# Fitting two helices to a baseplate protein

On the phage-related baseplate assembly protein from Bartonella, a few strands and their neighboring loops form a surface of mixed character. One part offers leucine, aromatic and histidine side chains. The other sets a short nonpolar loop among charged residues, mostly acidic. A 74-residue minibinder covers this surface with two helices.

Target sequence: MLAFARGTSLDHLGDFHGVTRLLDEDDARFRRRIRLKRQGHSTGGTVPHYQYFALSSDIHVKDAFVYRLGKSPLIHVALFSDSPSGVADEALIAKVQAALDDPHVKMTNDHILVKSAVQRMINVSADFWLLPDEGSFVLERAEQNLRAEWARAQRLGRDLSLSWILSRLMVEGVHHVNITHPCEDLLVAPDEAVALGEIVLSERGRAY

Starting binder sequence: DSGEPTLEEYREIDEAVIARARVEHRALMALMADLDDDDFMANLQRRSAIFVRMADEKYERALEERRREKRERQ

The predicted pose of the binder on its target:
């Protein structure tokens, strides 16, 4: 039902659960909010409850990792923004903090601590060998493709593998690439998000 | 004065524990080599549960140490 509903049918399911689609919200994000709303209604649903309201407060919240340690009174909310870095700025943090502190949202005795995901900045460098007839602007296209594709794939807790980087640098006109940095996959914790820093691509030759 | 942490002290404890858990979680995931399956959301849920469990274990130790320290200062 929820997994199969789309467009207008999904809007009707949302309305049944008291969830209204946000402006420009895609089906996947909206479906997730409906699921979280249902889970938060259950007596064991404190984490989904706060996740729902974090995502509902602003469309620019791409994800939120909500957790509590043991019986700590603190509820930790790590925000992942749709900004290029994934880092939630102070304005977004304040907006989500206010939404979760609303007396109709916050459970008695919970103390909400909203913060940004921890950024893992990584620089990329690679050596390129081009096909014989290609111009040097191939390197600019490779960098643009890597940045664009990571902006789409970037999520809270998503690793950045060498093979993924390689596949995105292998644009038309490239014979092969040797990634010189990083030299291993970049693994992240659930409250971390990888951001691409400097990208330095160097033409080393041509091959056929 | 029961030795219970203040909210500010809870924040300090939680943040220190989370930082340590983050490092150890990454190391464990590298050891398990189970990182790039097609079901990212299911993988993320499993990894998130492991992270919280690791942090909970550290949290209980850190909290007990803070309580002991507060009582001994009196």
């Amino acid at each position: 039902m929820l997994a199969f509903a789309r467009g207008t049918s999904l809007d009707h399911l949302g309305d049944f659960h008291g969830v209204t689609r946000l402006l420009d919200e895609d089906d996947a994000r909206f479906r997730r909010r409906i699921r979280l709303k249902r889970q938060g209604h259950s007596t064991g649903g404190t984490v989904p409850h706060y996740q729902y309201f974090a995502l509902s407060s602003d469309i620019h919240v791409k994800d939120a990792f909500v957790y509590r340690l043991g019986k700590s009174p603190l509820i930790h909310v790590a925000l992942f923004s749709d900004s290029p870095s994934g880092v939630a700025d102070e304005a977004l943090i304040a907006k989500v903090q206010a939404a979760l502190d609303d007396p109709h949202v916050k459970m008695t005795n919970d103390h909400i601590l909203v913060k940004s995901a921890v950024q893992r900045m990584i620089n990329v460098s690679a050596d390129f060998w081009l096909l014989p007839d290609e111009g040097s602007f191939v390197l600019e296209r490779a960098e643009q493709n890597l940045r664009a594709e990571w902006a789409r794939a970037q999520r809270l807790g998503r690793d950045l593998s060498l093979s993924w980087i390689l596949s995105r640098l292998m644009v038309e006109g490239v014979h092969h690439v040797n990634i010189t940095h990083p030299c291993e996959d970049l693994l992240v914790a659930p409250d971390e998000a990888v951001a691409l820093g400097e990208i330095v691509l160097s033409e080393r030759g041509r091959a056929y | 004065d029961s030795g219970e942490p203040t909210l500010e002290e809870y924040r300090e404890i939680d943040e220190a524990v989370i930082a340590r858990a983050r490092v150890e979680h990454r190391a464990l995931m590298a050891l398990m080599a189970d990182l790039d399956d097609d079901d990212f959301m299911a993988n993320l849920q499993r990894r998130s549960a492991i992270f919280v469990r690791m942090a909970d274990e550290k949290y209980e130790r850190a909290l007990e140490e803070r309580r002991r320290e507060k009582r001994e200062r009196q």

Nothing here is measured in an experiment: both the structures and the binding effects are computed predictions.

## Trial 1: A30I + F51H

With A30I + F51H, binding is expected to decrease relative to the starting design. Isoleucine on helix 1 reaches target L187 better than alanine does. On helix 2, however, the smaller, more polar histidine keeps target F65 and P190 but loses Y67 and A189, which may outweigh that gain.

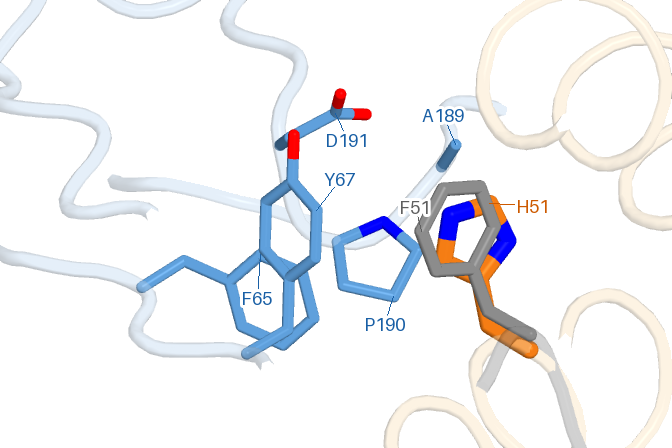
F51H near target F65, Y67, A189 and P190, with the old side chain gray, the new one orange and target residues blue. Each close-up shows one of several predicted models, with close polar atoms joined by dashes; the text follows the consensus of the predictions, so the two can differ.

## Trial 2: R11E

Engineered into the starting design, R11E roughly preserves predicted binding. Glutamate keeps this helix 1 position against target L113 and adds L74. Both neighbors are nonpolar, so the sign of the charge may matter little. The edit is not kept.

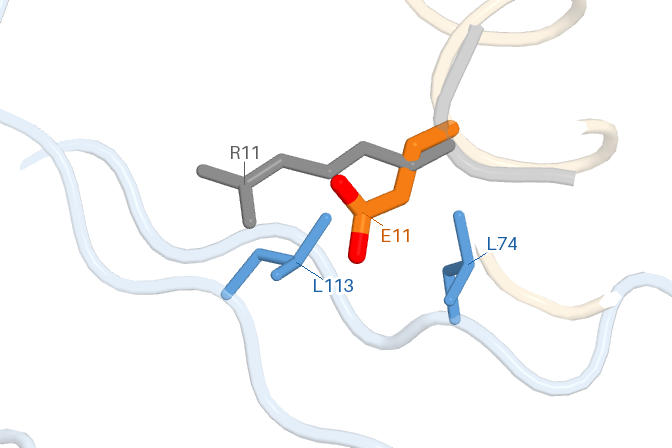
R11E beside target L74 and L113.

## Trial 3: H25F

H25F is predicted to improve binding. Histidine on helix 1 meets only target P190, whereas phenylalanine spreads across V188, A189 and P190. A hydrophobic ring seems to suit this nonpolar loop, even though binder F40 loses its contacts and F51 leaves target Y67. This becomes the best design so far.

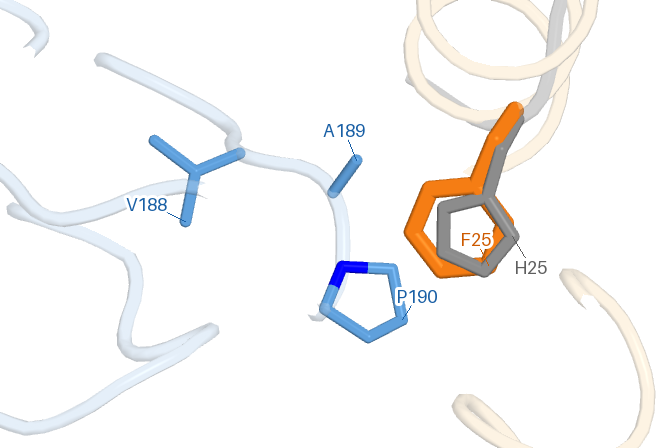
H25F against target V188, A189 and P190.

## Trial 4: L31A + K58I

Where L31A + K58I is made, predicted affinity climbs. Neither position, one on each helix, steadily touches the target before or after, so direct contacts do not explain the gain. Elsewhere, binder F51 regains target Y67 and binder R11 picks up target L74. Both edits carry forward.

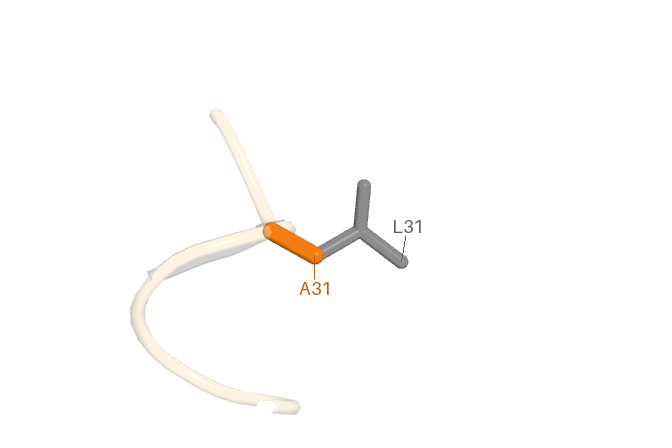
L31A, with no target residue close enough to draw.

## Trial 5: L7Y + R22H + V52L

According to the model, L7Y + R22H + V52L likely diminishes binding greatly. Tyrosine adds a hydrogen bond to target H111, and leucine settles against target F65 and Y67. But histidine replaces helix 1's salt bridge to target D191 with a hydrogen bond. That lost charge pairing may contribute, though it is not tested alone.

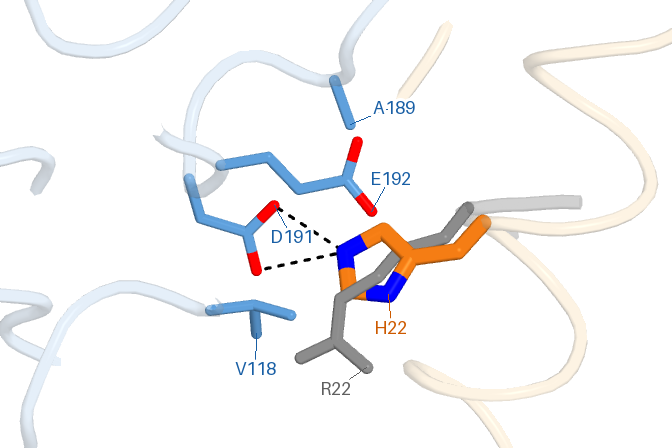
R22H among target V118, A189, D191 and E192.

## Trial 6: V52P + A55K

In this binder, V52P + A55K reduces predicted binding. Lysine gains a hydrogen bond to the backbone of target R68, while proline gives up valine's glancing contacts. Proline also lacks the backbone hydrogen that helps hold a helix together, so it may unsettle helix 2.

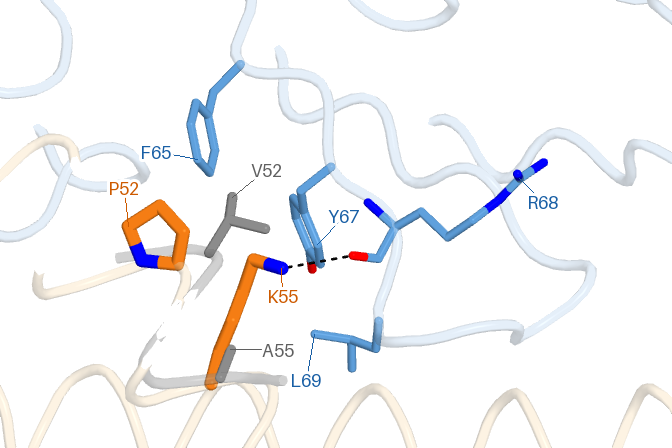
V52P and A55K near target F65, Y67, R68 and L69.

## Trial 7: R11L + D14Y + F51V

With R11L + D14Y + F51V, binding is expected to fall far below that of the best design so far. No reliable bound arrangement emerges, so the new contacts are unknown. Tyrosine might crowd the spot where aspartate bonds to target S72 and H76, and valine may be too short to replace phenylalanine.

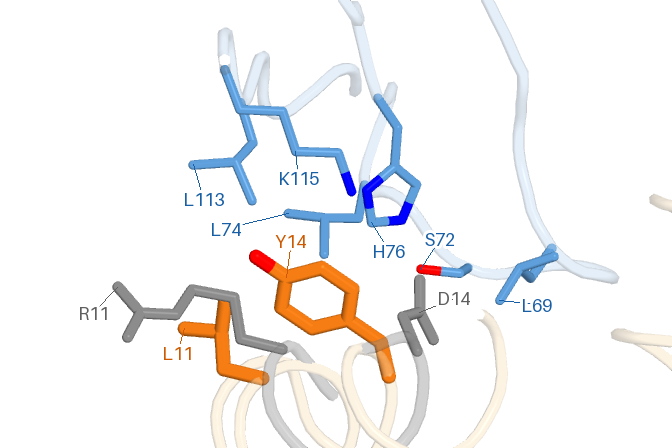
D14Y and R11L with target S72, L74, H76 and L113.

## Trial 8: F51I + Y59V

Built into the best design so far, F51I + Y59V sharply loosens modelled binding. Isoleucine retains only target P190. Valine merely grazes the loop where tyrosine rests on target L69, G70 and S72 and makes a backbone hydrogen bond. These branched side chains seem to lack the reach of helix 2's rings.

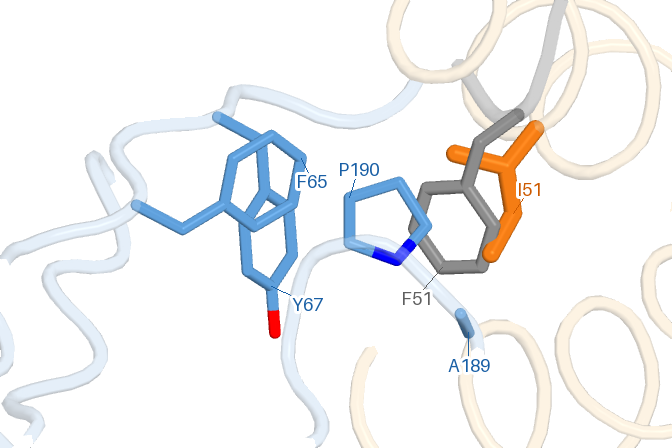
F51I near target F65, Y67, A189 and P190.

## Trial 9: R11V + L44S + D56S

R11V + L44S + D56S is predicted to improve binding. Valine touches both L74 and L113 of the target, a plausible hydrophobic match. On helix 2, S56 keeps aspartate's hydrogen bond to the backbone of target G70, and S44 replaces a leucine that hardly meets the target. No single edit can take the credit, and all three carry forward.

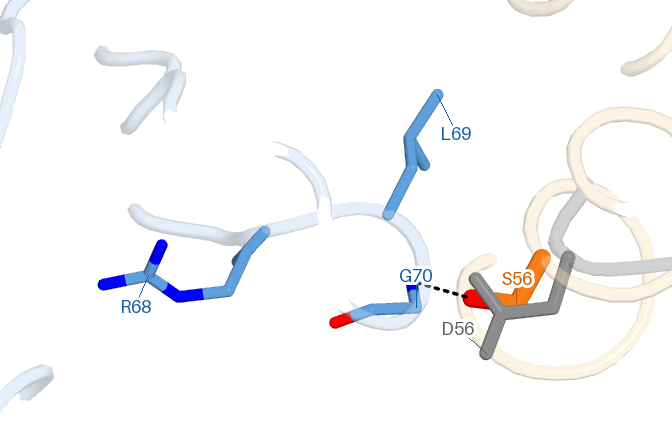
D56S beside target R68, L69 and G70.

## Trial 10: E64A

Where E64A is made, computed affinity is essentially preserved. This helix 2 position has no lasting target contact with either side chain, which fits the result. The edit is left behind.

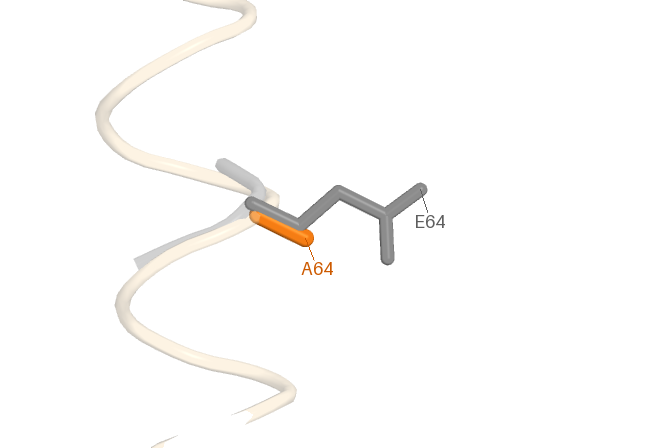
E64A, with no target residue near enough to show.

## Trial 11: D14N + R22E + Y59P

By the model's account, D14N + R22E + Y59P likely diminishes binding severely. The binder cannot be placed with confidence, so any explanation is tentative. Glutamate could repel target D191 and E192, while proline removes the ring lying on target L69 and S72 and may distort helix 2.

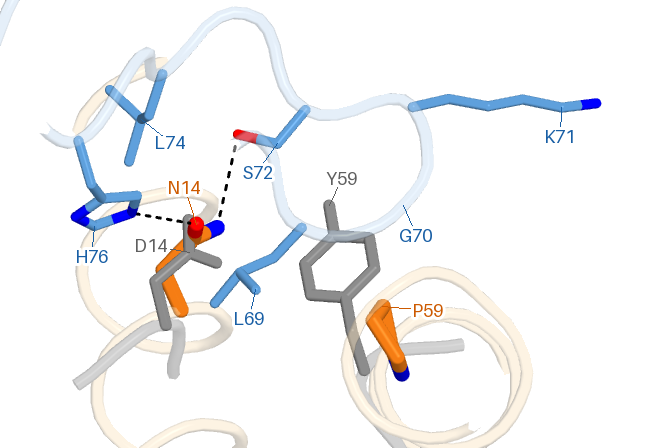
D14N and Y59P with target L69, S72, L74 and H76.

## Trial 12: L7S + F25V + R47A

In this binder, L7S + F25V + R47A greatly reduces expected binding. Serine loses target H111, and valine only brushes target P190. Alanine gives up helix 2's salt bridge to target D159 and hydrogen bond to the V188 backbone. The binder shifts position, perhaps because several footholds shrink at once.

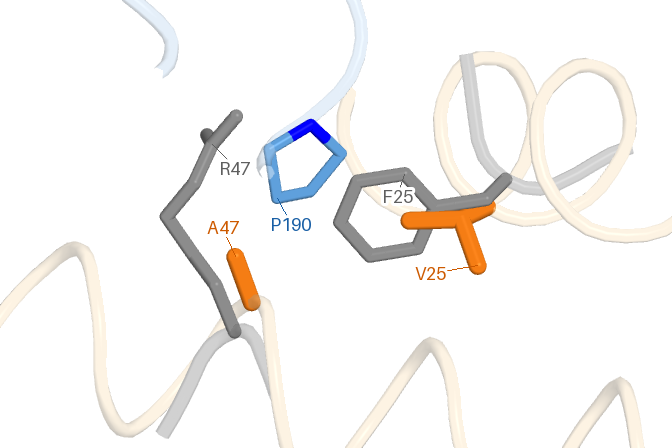
F25V and R47A near target P190, with the old binder laid onto the new pose.

## Trial 13: F25W + R26H + F51Y

With F25W + R26H + F51Y, binding is expected to decrease. Tryptophan trades target P190 for L187, and tyrosine gains a hydrogen bond to target D191 but loses Y67. On helix 1, histidine turns the salt bridge with target E192 into a hydrogen bond and lets go of L187 and V188. The new contacts apparently do not cover the losses.

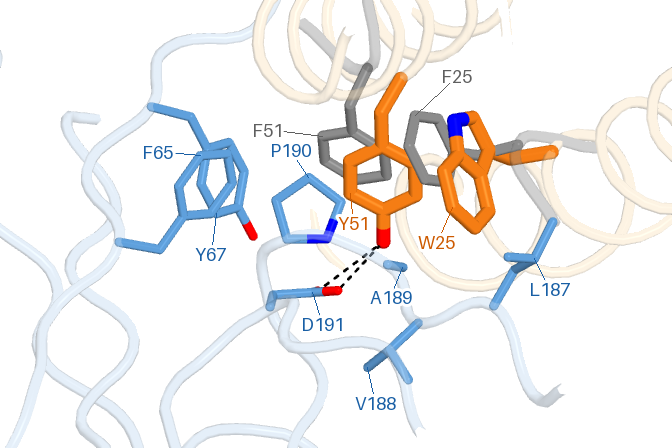
F25W and F51Y with target F65, Y67 and the loop from L187 to D191.

## Trial 14: V11Y + R47Q + F51Q

Engineered into the best design so far, V11Y + R47Q + F51Q greatly loosens predicted binding. Binder Y11 loses target L74, and binder Q47 loses the links to target D159 and V188. Binder Q51 hydrogen-bonds to target D191 but keeps only P190 of phenylalanine's partners. A polar bond again seems poor compensation.

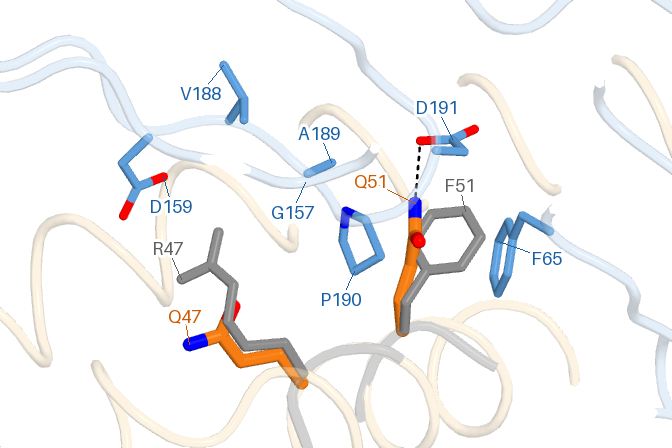
R47Q and F51Q near target F65, D159, V188, P190 and D191.

## Trial 15: L7Y + S56P

L7Y + S56P is predicted to impair binding severely. Near the start of helix 1, tyrosine meets target L74 instead of H111. Proline removes the hydrogen bond to target G70 and may bend helix 2, where R47 also loses its bond to target V188.

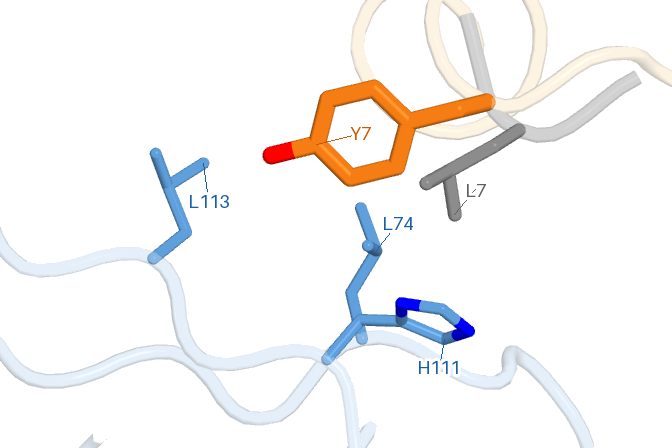
L7Y among target L74, H111 and L113.

## Trial 16: D14M + R26I + S48F

Where D14M + R26I + S48F is made, modelled affinity slips. Methionine keeps aspartate's packing without its hydrogen bonds, and phenylalanine on helix 2 adds target P190. Isoleucine escapes the like charge of target R120 but forfeits the salt bridge to E192, a possible source of the decline.

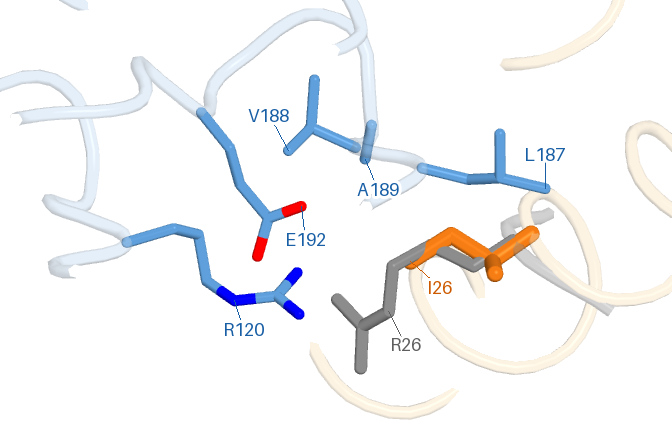
R26I beside target R120, L187, V188 and E192.

## Trial 17: D14G + F40M

In this binder, D14G + F40M leaves predicted binding about the same. Glycine on helix 1 gives up all of aspartate's contacts, including hydrogen bonds to target S72 and H76, while methionine on helix 2 only skims target R158. Binder A55 and S56 gain contact with target L69, which may compensate, or those bonds may simply add little. Neither edit is kept.

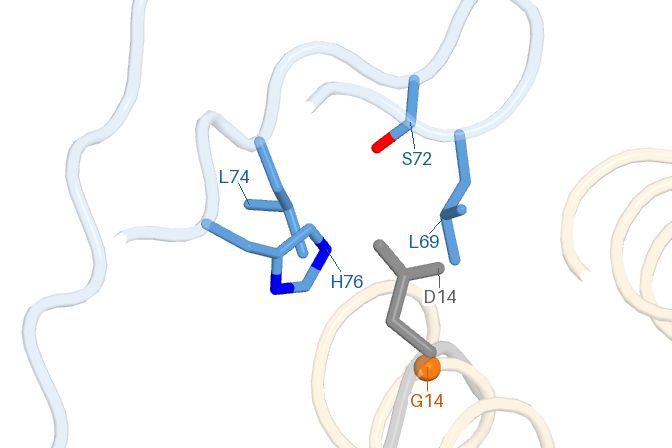
D14G near target L69, S72, L74 and H76.

## What this target wants

The overall best design comes from trial 9 and carries R11V + H25F + L31A + L44S + D56S + K58I. It is predicted to bind far better than the start, with a confidently modelled interface.

Final binder sequence: DSGEPTLEEYVEIDEAVIARARVEFRALMAAMADLDDDDFMANSQRRSAIFVRMASEIYERALEERRREKRERQ

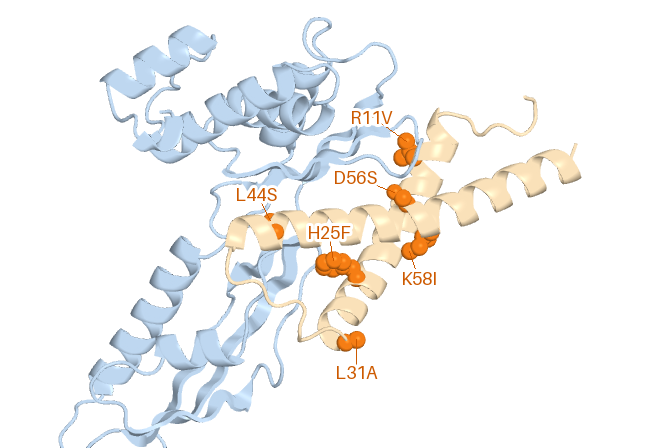
The final complex, with the target pale blue, the binder pale orange and side chains that differ from the start as orange spheres.

The predictions favor phenylalanine at binder positions 25 and 51, covering the target's V188 to P190 loop and its F65 and Y67. H25F is the only gain traced to a single edit, so the other preferences are inferred from combinations. These point to tyrosine at 59 against target L69, a compact hydrophobic residue at 11 against target L74 and L113, and a small hydrogen-bonding residue at 56 beside target G70.

Around that packing, the predictions favor arginines at binder positions 22, 26 and 47, paired with target D191, E192 and D159 respectively. Binder D14 looks well connected but appears dispensable in at least one combination. The changes to avoid, as modelled, are prolines in helix 2, smaller or more polar replacements for the interface rings, and the loss of those arginines.